Interviewer: What surface does the binder cover?

Designer: A mostly loop-built face of SoxX, a sulfur oxidation c-type cytochrome from Pseudomonadota, where hydrophobic patches lie among charged side chains. Every structure and outcome here is a model's prediction, not a measurement.

Interviewer: The target sequence is MMLKKSLVLTAVACLGLPMVSMAEEPPIEAYKAWTATKDHTIWAPLGGLKGDPAKGRKLAIASAKGNCLACHELPIPEEGFHGEVGPNLSGLASRYTEGEIRMRIVDIQVLNPASLMPPMYKNPAELKNVAKKYVGRTILTAQEVEDVVAYLMTLK

The starting design, a 64-residue minibinder, is NDEHVKILIKEFEKQKKKFKGSKKELDKMTKLYKGAIEIVLYEDKDYDKKVKKAYKKMKKILKQ

Here is the predicted structure of the unmutated complex.
Amino acid sequence: MMLKKSLVLTAVACLGLPMVSMAEEPPIEAYKAWTATKDHTIWAPLGGLKGDPAKGRKLAIASAKGNCLACHELPIPEEGFHGEVGPNLSGLASRYTEGEIRMRIVDIQVLNPASLMPPMYKNPAELKNVAKKYVGRTILTAQEVEDVVAYLMTLK
Amino acid sequence: NDEHVKILIKEFEKQKKKFKGSKKELDKMTKLYKGAIEIVLYEDKDYDKKVKKAYKKMKKILKQ
């Protein structure tokens, strides 16, 4: 009894330690609808969000998120390998506009249905037979899409 | 999406064969290809089975 009361009192400042170390899954984000032009350009940022290129760079090499390095060479010399299945992404922003890049991150399979690159921001309501861990979720959140797009826009 | 997984496993094998870095760097590369396989299978009714099978193939490649 006294020991439990002491732990509770001590933890008023630090009590969340066991509960904080077991972070809950983030809430399912409402899908940010987008509009593409007839030439497959998404001119508006998803949800009006502003991308952070430094966060986008980290996401591009994250195994569970962007994971561009498995298939693409990037100008990230501290990474020891770069896959070659897809094109080198150096100079991408000199070849494509921001809206064209956003479309490719959101769903390149609109442009090329046979693409190995999965849609990072496909509407969960349109998915069939989705893996349990992705039910109701996109691979990247809308903010993460904008962060990756912002990073890719630095590749001139 | 069996074709997409085959392409990723083939790329992993290619990268492993030319790999000359540390054990830590190899583990990082392996994790990236595991992640890529999970991502390409995200809309697949046999996700768990296909991921497990792909990981077994990657384990064999690592022993080569």
């Amino acid at each position: 009894m006294m020991l439990k009361k002491s732990l509770v009192l001590t933890a008023v400042a630090c009590l969340g330690l066991p509960m904080v170390s077991m972070a809950e899954e983030p809430p399912i984000e409402a899908y940010k609808a987008w509009t593409a032009t007839k030439d497959h350009t998404i001119w508006a940022p998803l949800g009006g969000l502003k991308g952070d290129p430094a966060k986008g760079r980290k996401l591009a090499i994250a195994s569970a998120k962007g994971n561009c390095l498995a298939c693409h060479e990037l100008p990230i010399p501290e990474e020891g390998f770069h896959g070659e299945v897809g094109p080198n992404l150096s100079g991408l922003a000199s070849r494509y506009t921001e809206g064209e890049i956003r479309m490719r991150i959101v769903d390149i399979q609109v442009l090329n249905p046979a693409s190995l690159m999965p849609p990072m921001y496909k509407n969960p309501a349109e998915l069939k037979n989705v893996a349990k861990k992705y039910v109701g979720r996109t691979i990247l959140t809308a903010q993460e899409v904008e962060d990756v797009v912002a990073y890719l826009m630095t590749l001139k | 999406n069996d074709e997409h997984v085959k392409i990723l496993i083939k790329e992993f094998e290619k990268q492993k064969k030319k790999f000359k870095g540390s054990k830590k760097e190899l583990d990082k590369m392996t994790k990236l290809y595991k992640g890529a396989i999970e991502i390409v299978l995200y809309e697949d009714k046999d996700y768990d089975k296909k991921v497990k099978k792909a990981y077994k193939k990657m384990k064999k490649i690592l022993k080569q």

Each mutant is compared with the parent, the best design so far. What about swapping binder Leu32 to Met, Ile39 to Met and Tyr42 to Trp?

Designer: All sit in helix 2. Leu32 packs against target Ser63, Leu69 and Phe81, Ile39 against Pro118 and Ile139, and Tyr42 against a patch including Leu127 and Tyr134. Predicted binding is about the same, so the parent stays. Met32 gains Ala70, Met39 reaches Met120 and Trp42 meets Lys122, but each surrenders a contact too.

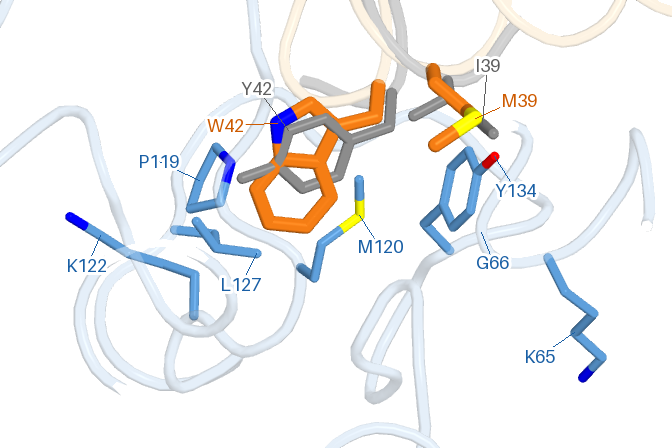
Tyr42 to Trp and Ile39 to Met near target Pro119, Met120 and Tyr134, with old side chains gray, new ones orange and target residues blue. Throughout, dashed lines are the polar contacts of just the one model drawn; the discussion ignores those that don't recur across predictions.

Interviewer: Lys31 to Glu?

Designer: This helix 2 lysine only grazes target Ser63. The modelled interface holds steady. Glutamate is equally detached, so charge probably matters little here.

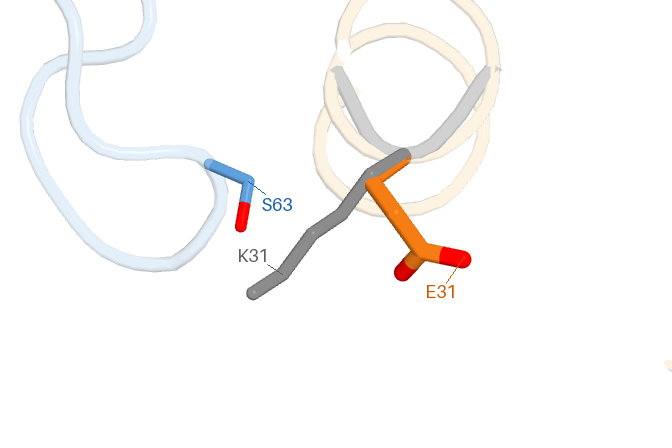
Lys31 to Glu beside target Ser63.

Interviewer: Glu11 to Tyr, Ile39 to Val and Lys45 to Gln?

Designer: Glu11, in helix 1, hydrogen-bonds to the backbone of target Glu84 and lies against Gly83 and Val85. Ile39 touches Pro118 and Ile139, and the loop residue Lys45 touches Asn129. The mutant is predicted to bind worse. Val39 and Gln45 keep their partners, but Tyr11 retains only Val85. The missing hydrogen bond may contribute, though no swap is isolated.

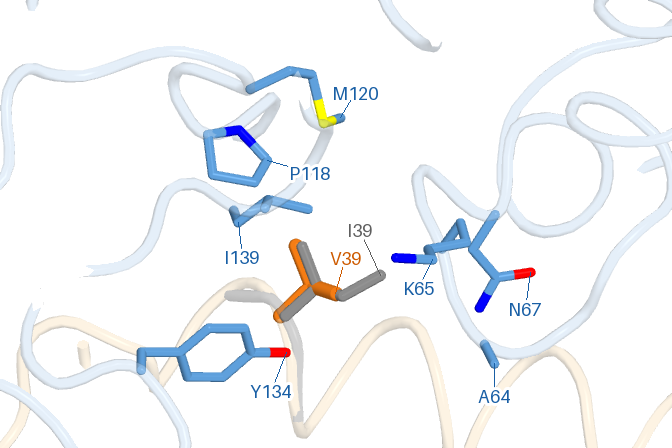
Ile39 to Val near target Pro118, Tyr134 and Ile139.

Interviewer: Met29 to Ile, Lys31 to Asp and Lys45 to Arg?

Designer: Met29, in helix 2, rests on target Phe81, Lys31 skims Ser63, and Lys45 meets Asn129. This combination is computed to be unfavorable. Arg45 adds hydrogen bonds to Asn129 and the other two keep their contacts, while helix 1 loses links to Glu84 and Val85. The responsible swap is unclear.

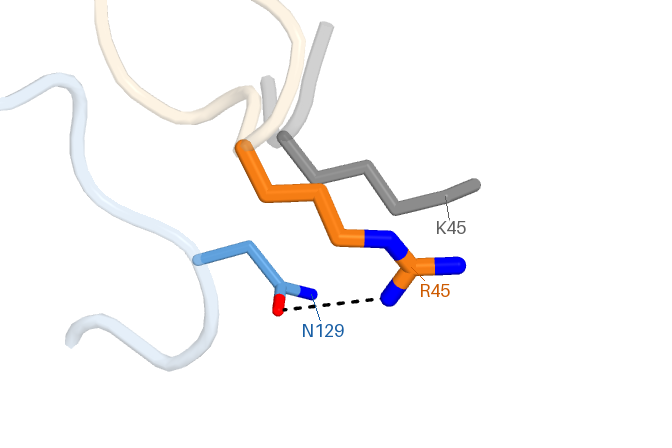
Lys45 to Arg beside target Asn129.

Interviewer: Leu32 to Asp?

Designer: Leucine covers target Ser63, Leu69 and Phe81, and its backbone bonds to Asn67. Predicted binding hardly moves. Aspartate keeps that bond, touches Ala70 and hydrogen-bonds to Ser63, perhaps offsetting the lost hydrophobic packing. Helix 1 sheds the same links as in the previous mutant, so those losses alone need not be costly.

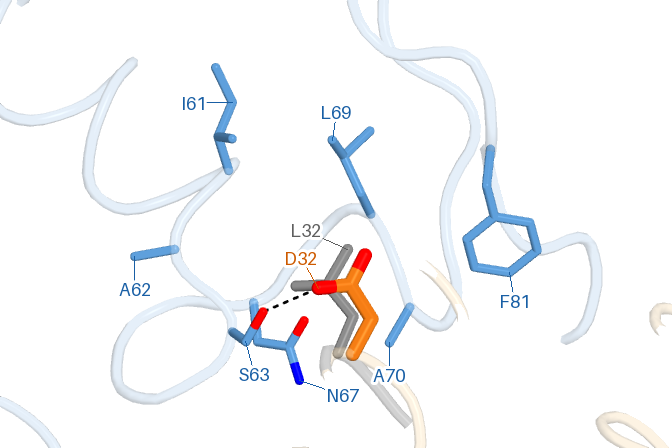
Leu32 to Asp among target Ser63, Asn67, Leu69 and Phe81.

Interviewer: Ala36 to Glu?

Designer: From helix 2, alanine lightly brushes target Ser63, Asn67 and Ala70. The swap is expected to hurt. Glutamate hydrogen-bonds to Asn67 and packs against Ala70, but that may not repay the cost of partly burying an acid.

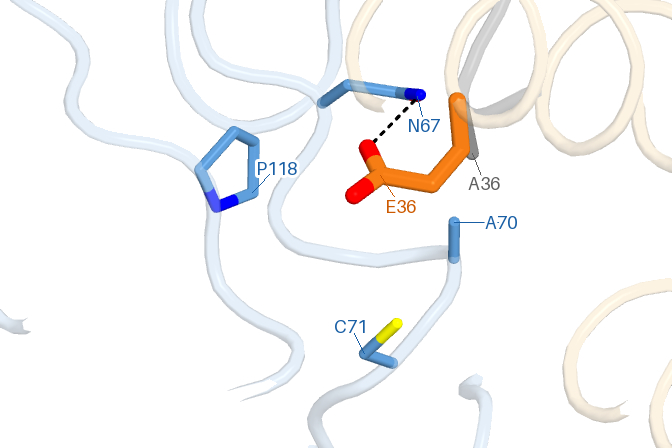
Ala36 to Glu near target Asn67 and Ala70.

Interviewer: Glu38 to Asp?

Designer: Glu38, in helix 2, forms a salt bridge with target Lys133. The swap is computed to be neutral. Aspartate preserves the bridge and adds a hydrogen bond to Tyr134, so either acid seems to serve.

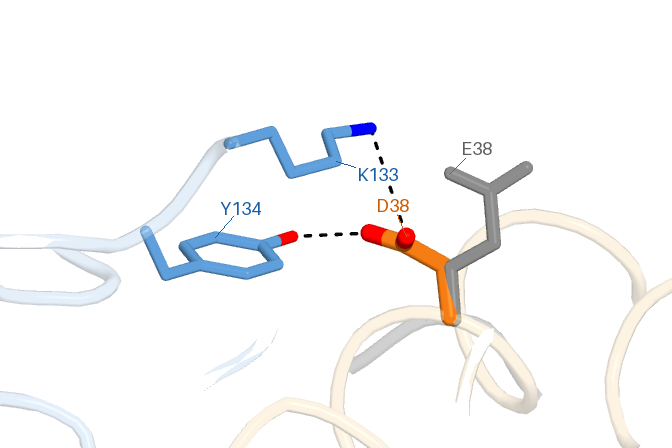
Glu38 to Asp beside target Lys133 and Tyr134.

Interviewer: Lys31 to Leu, Ala36 to Lys and Asp44 to Trp?

Designer: Lys31 and Ala36 have only glancing contacts around target Ser63, while Asp44, in the loop, shares a backbone hydrogen bond with Asn129. The prediction is level, leaving the starting design as parent. Leu31 packs on Ser63, Lys36 bonds to the Asn67 backbone, and Trp44 loses the Asn129 bond. Position 36 can evidently hold a long side chain, at least in this company.

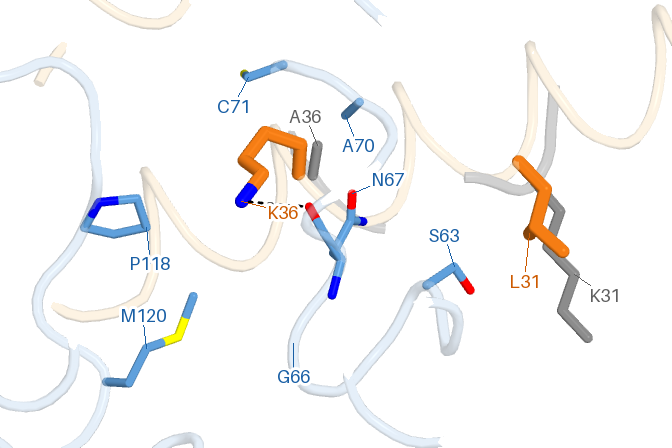
Ala36 to Lys and Lys31 to Leu near target Ser63, Asn67 and Ala70.

Interviewer: Tyr42 to Met?

Designer: The ring lies against target Pro118, Pro119, Leu127, Tyr134 and Ile139, with a backbone hydrogen bond to Ala131. The modelled interface improves, and this mutant becomes the parent. Methionine leaves the prolines but keeps the rest, while binder Tyr47 gains Tyr134 and Glu43 pairs with Lys122. A flexible hydrophobic chain may let its neighbors settle better than a ring does.

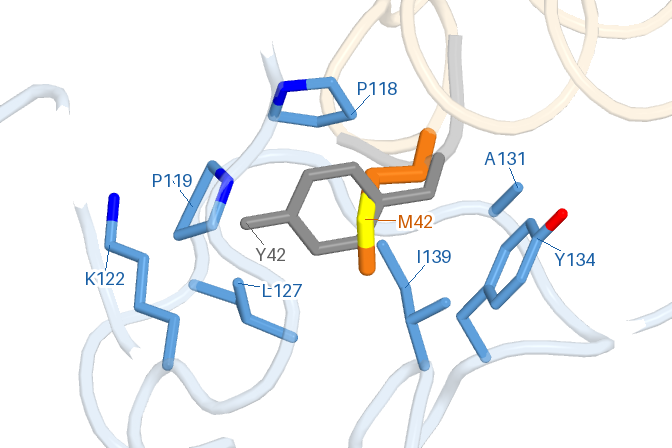
Tyr42 to Met among target Leu127, Ala131, Tyr134 and Ile139.

Interviewer: Glu43 to Asp?

Designer: Besides that Lys122 salt bridge, this loop residue touches target Leu127 and bonds to the Lys128 backbone. No real change is predicted. Aspartate gives up the bridge but adds bonds to the Asn129 and Val130 backbones, apparently an even trade.

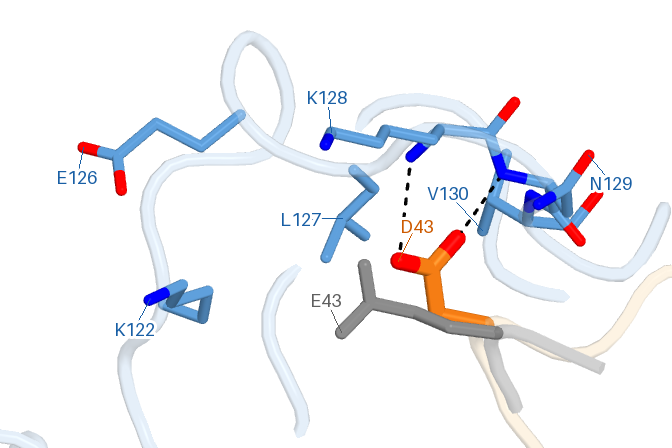
Glu43 to Asp near target Lys122 and Leu127 through Val130.

Interviewer: Met29 to Asn?

Designer: Methionine's partner is target Phe81. The mutant is predicted to bind much like the parent. Asparagine still touches the ring, and binder Gln15 and Phe19 join it, possibly compensating for the shorter side chain.

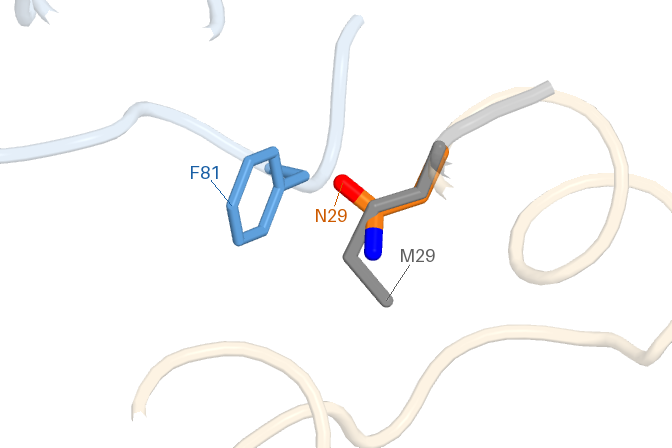
Met29 to Asn beside target Phe81.

Interviewer: Met29 to Gln?

Designer: Starting from that same Phe81 contact, the modelled interface deteriorates. Glutamine also reaches the ring, but binder Leu32 loses Ser63 and Phe81. Since asparagine is tolerated, disturbed packing nearby seems likelier than polarity alone.

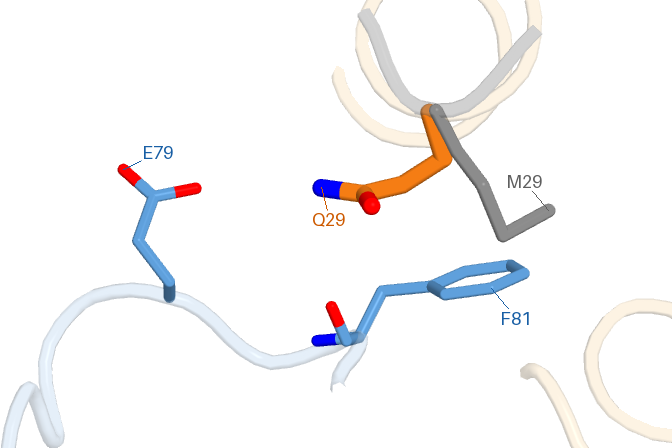
Met29 to Gln near target Glu79 and Phe81.

Interviewer: Leu32 to Asp, Tyr33 to Ile and Gly35 to Thr?

Designer: Along helix 2, Leu32 spans target Ser63, Asn67, Leu69, Ala70 and Phe81. Tyr33 touches Phe81 and bonds to the Ala70 backbone, and Gly35 grazes Asn67. Together the swaps are expected to help, and all three enter the parent. Asp32 hydrogen-bonds to Ser63, Ile33 keeps only Phe81, and Thr35 packs on Asn67. Asp32 alone was neutral in the earlier parent, so the gain may need its companions, but none earns individual credit.

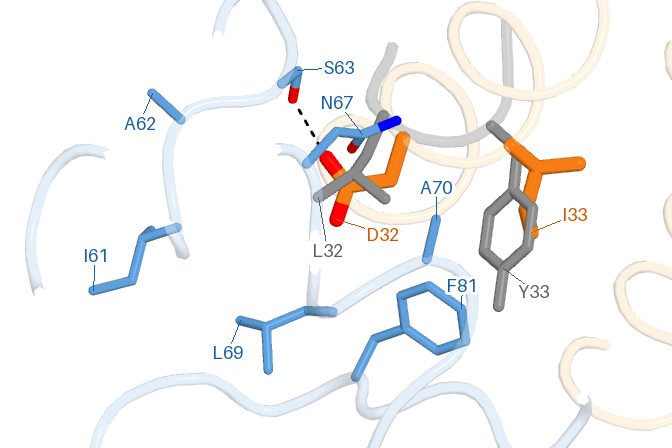
Leu32 to Asp and Tyr33 to Ile near target Ser63, Ala70 and Phe81.

Interviewer: Glu43 to Ser?

Designer: Glutamate now contacts target Leu127 and Lys128, including the backbone bond. The computed outcome is a tie. Serine scarcely reaches that loop, suggesting those contacts are dispensable.

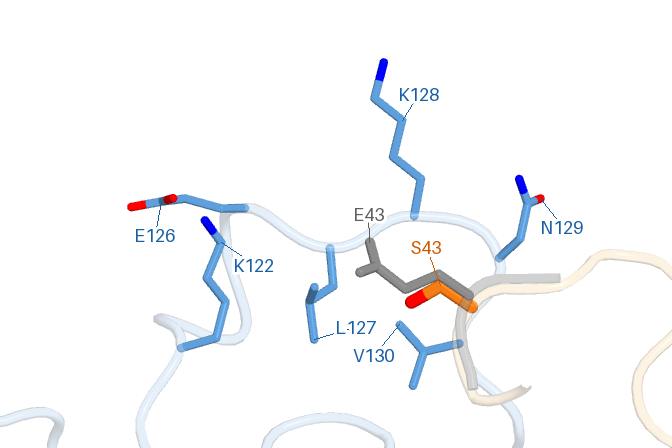
Glu43 to Ser near target Leu127 through Val130.

Interviewer: Asp44 to Glu?

Designer: In this parent, Asp44 merely brushes target Asn129. The swap is expected to make little difference. Glutamate stays just as peripheral, which probably explains why.

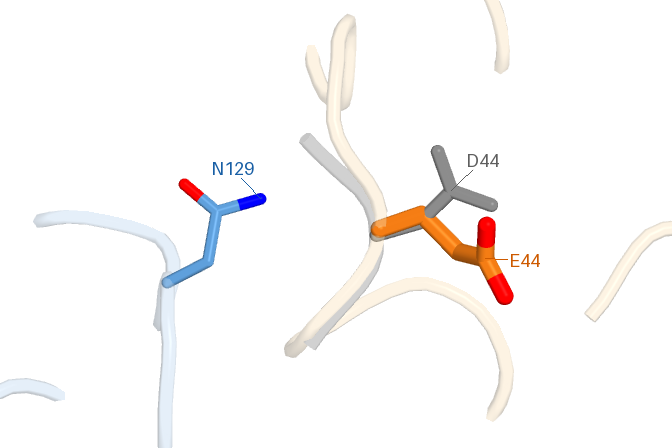
Asp44 to Glu beside target Asn129.

Interviewer: Glu11 to Asp, Lys18 to Glu and Ala36 to Leu?

Designer: Glu11 bonds to the backbone of target Glu84, and Lys18, also in helix 1, pairs with its side chain. Ala36 skims Asn67 and Ala70. This mutant is predicted to bind far worse. Both of those Glu84 links vanish, Leu36 meets Pro118, and binder Asp32 loses Ala70 and Phe81. Repulsion between Glu18 and Glu84 is plausible, as is crowding by leucine, but the effects cannot be separated.

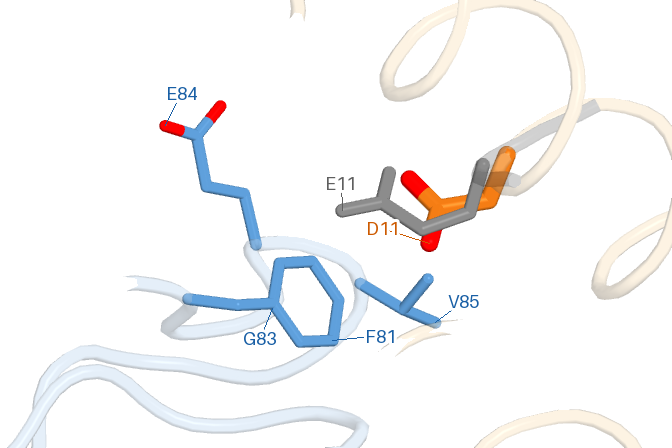
Glu11 to Asp near target Gly83, Glu84 and Val85.

Interviewer: Lys31 to Ala?

Designer: Here lysine packs against target Ser63. The modelled interface is essentially unchanged, so the parent stays. Alanine makes only faint contact, but binder Thr35 reaches Ser63, perhaps filling in.

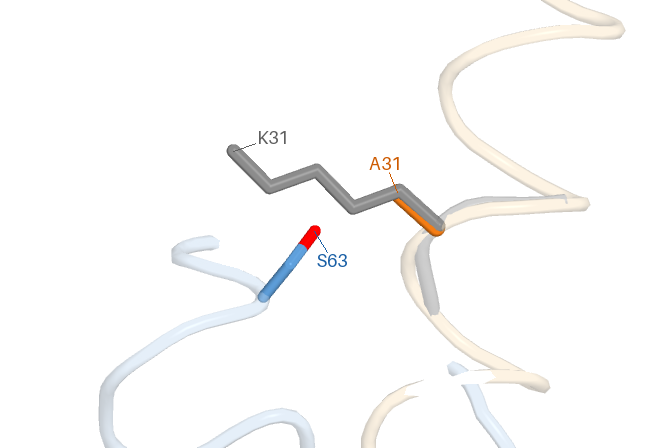
Lys31 to Ala beside target Ser63.

Interviewer: Which design comes out best?

Designer: The one carrying Leu32 to Asp, Tyr33 to Ile, Gly35 to Thr and Tyr42 to Met. It is predicted to bind far better than the start, with a confidently modelled interface.

Its sequence is NDEHVKILIKEFEKQKKKFKGSKKELDKMTKDIKTAIEIVLMEDKDYDKKVKKAYKKMKKILKQ

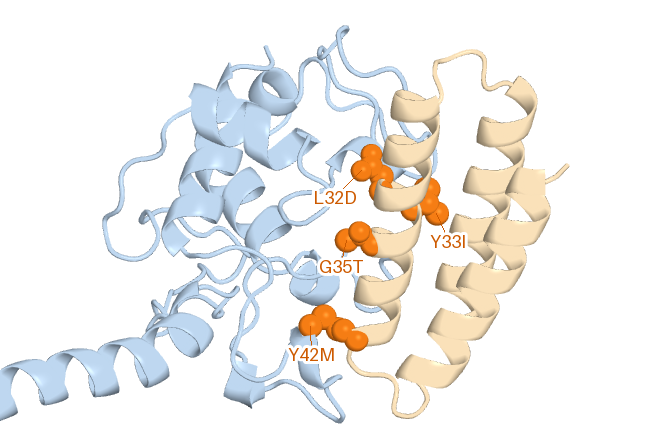
The final complex, with the target pale blue, the binder pale orange and changed side chains as orange spheres.

Interviewer: What does this target want from a binder?

Designer: The predictions favor methionine over an aromatic ring at binder position 42, beside target Tyr134, with hydrophobic Ile39 against Pro118 and Ile139. Around target Ser63, Asn67 and Phe81, they favor Asp32, Ile33 and Thr35 as a set.

The best model also keeps binder Ile7 and Leu8 on target Val85 and Leu116, an acid at 38 facing Lys133, and Glu11, Lys14 and Lys18 engaging Glu84, though the individual worth of these contacts is unknown. Binder positions 31, 43 and 44 look forgiving. The predictions disfavor glutamate at 36, glutamine at 29, and the combination of Asp11, Glu18 and Leu36.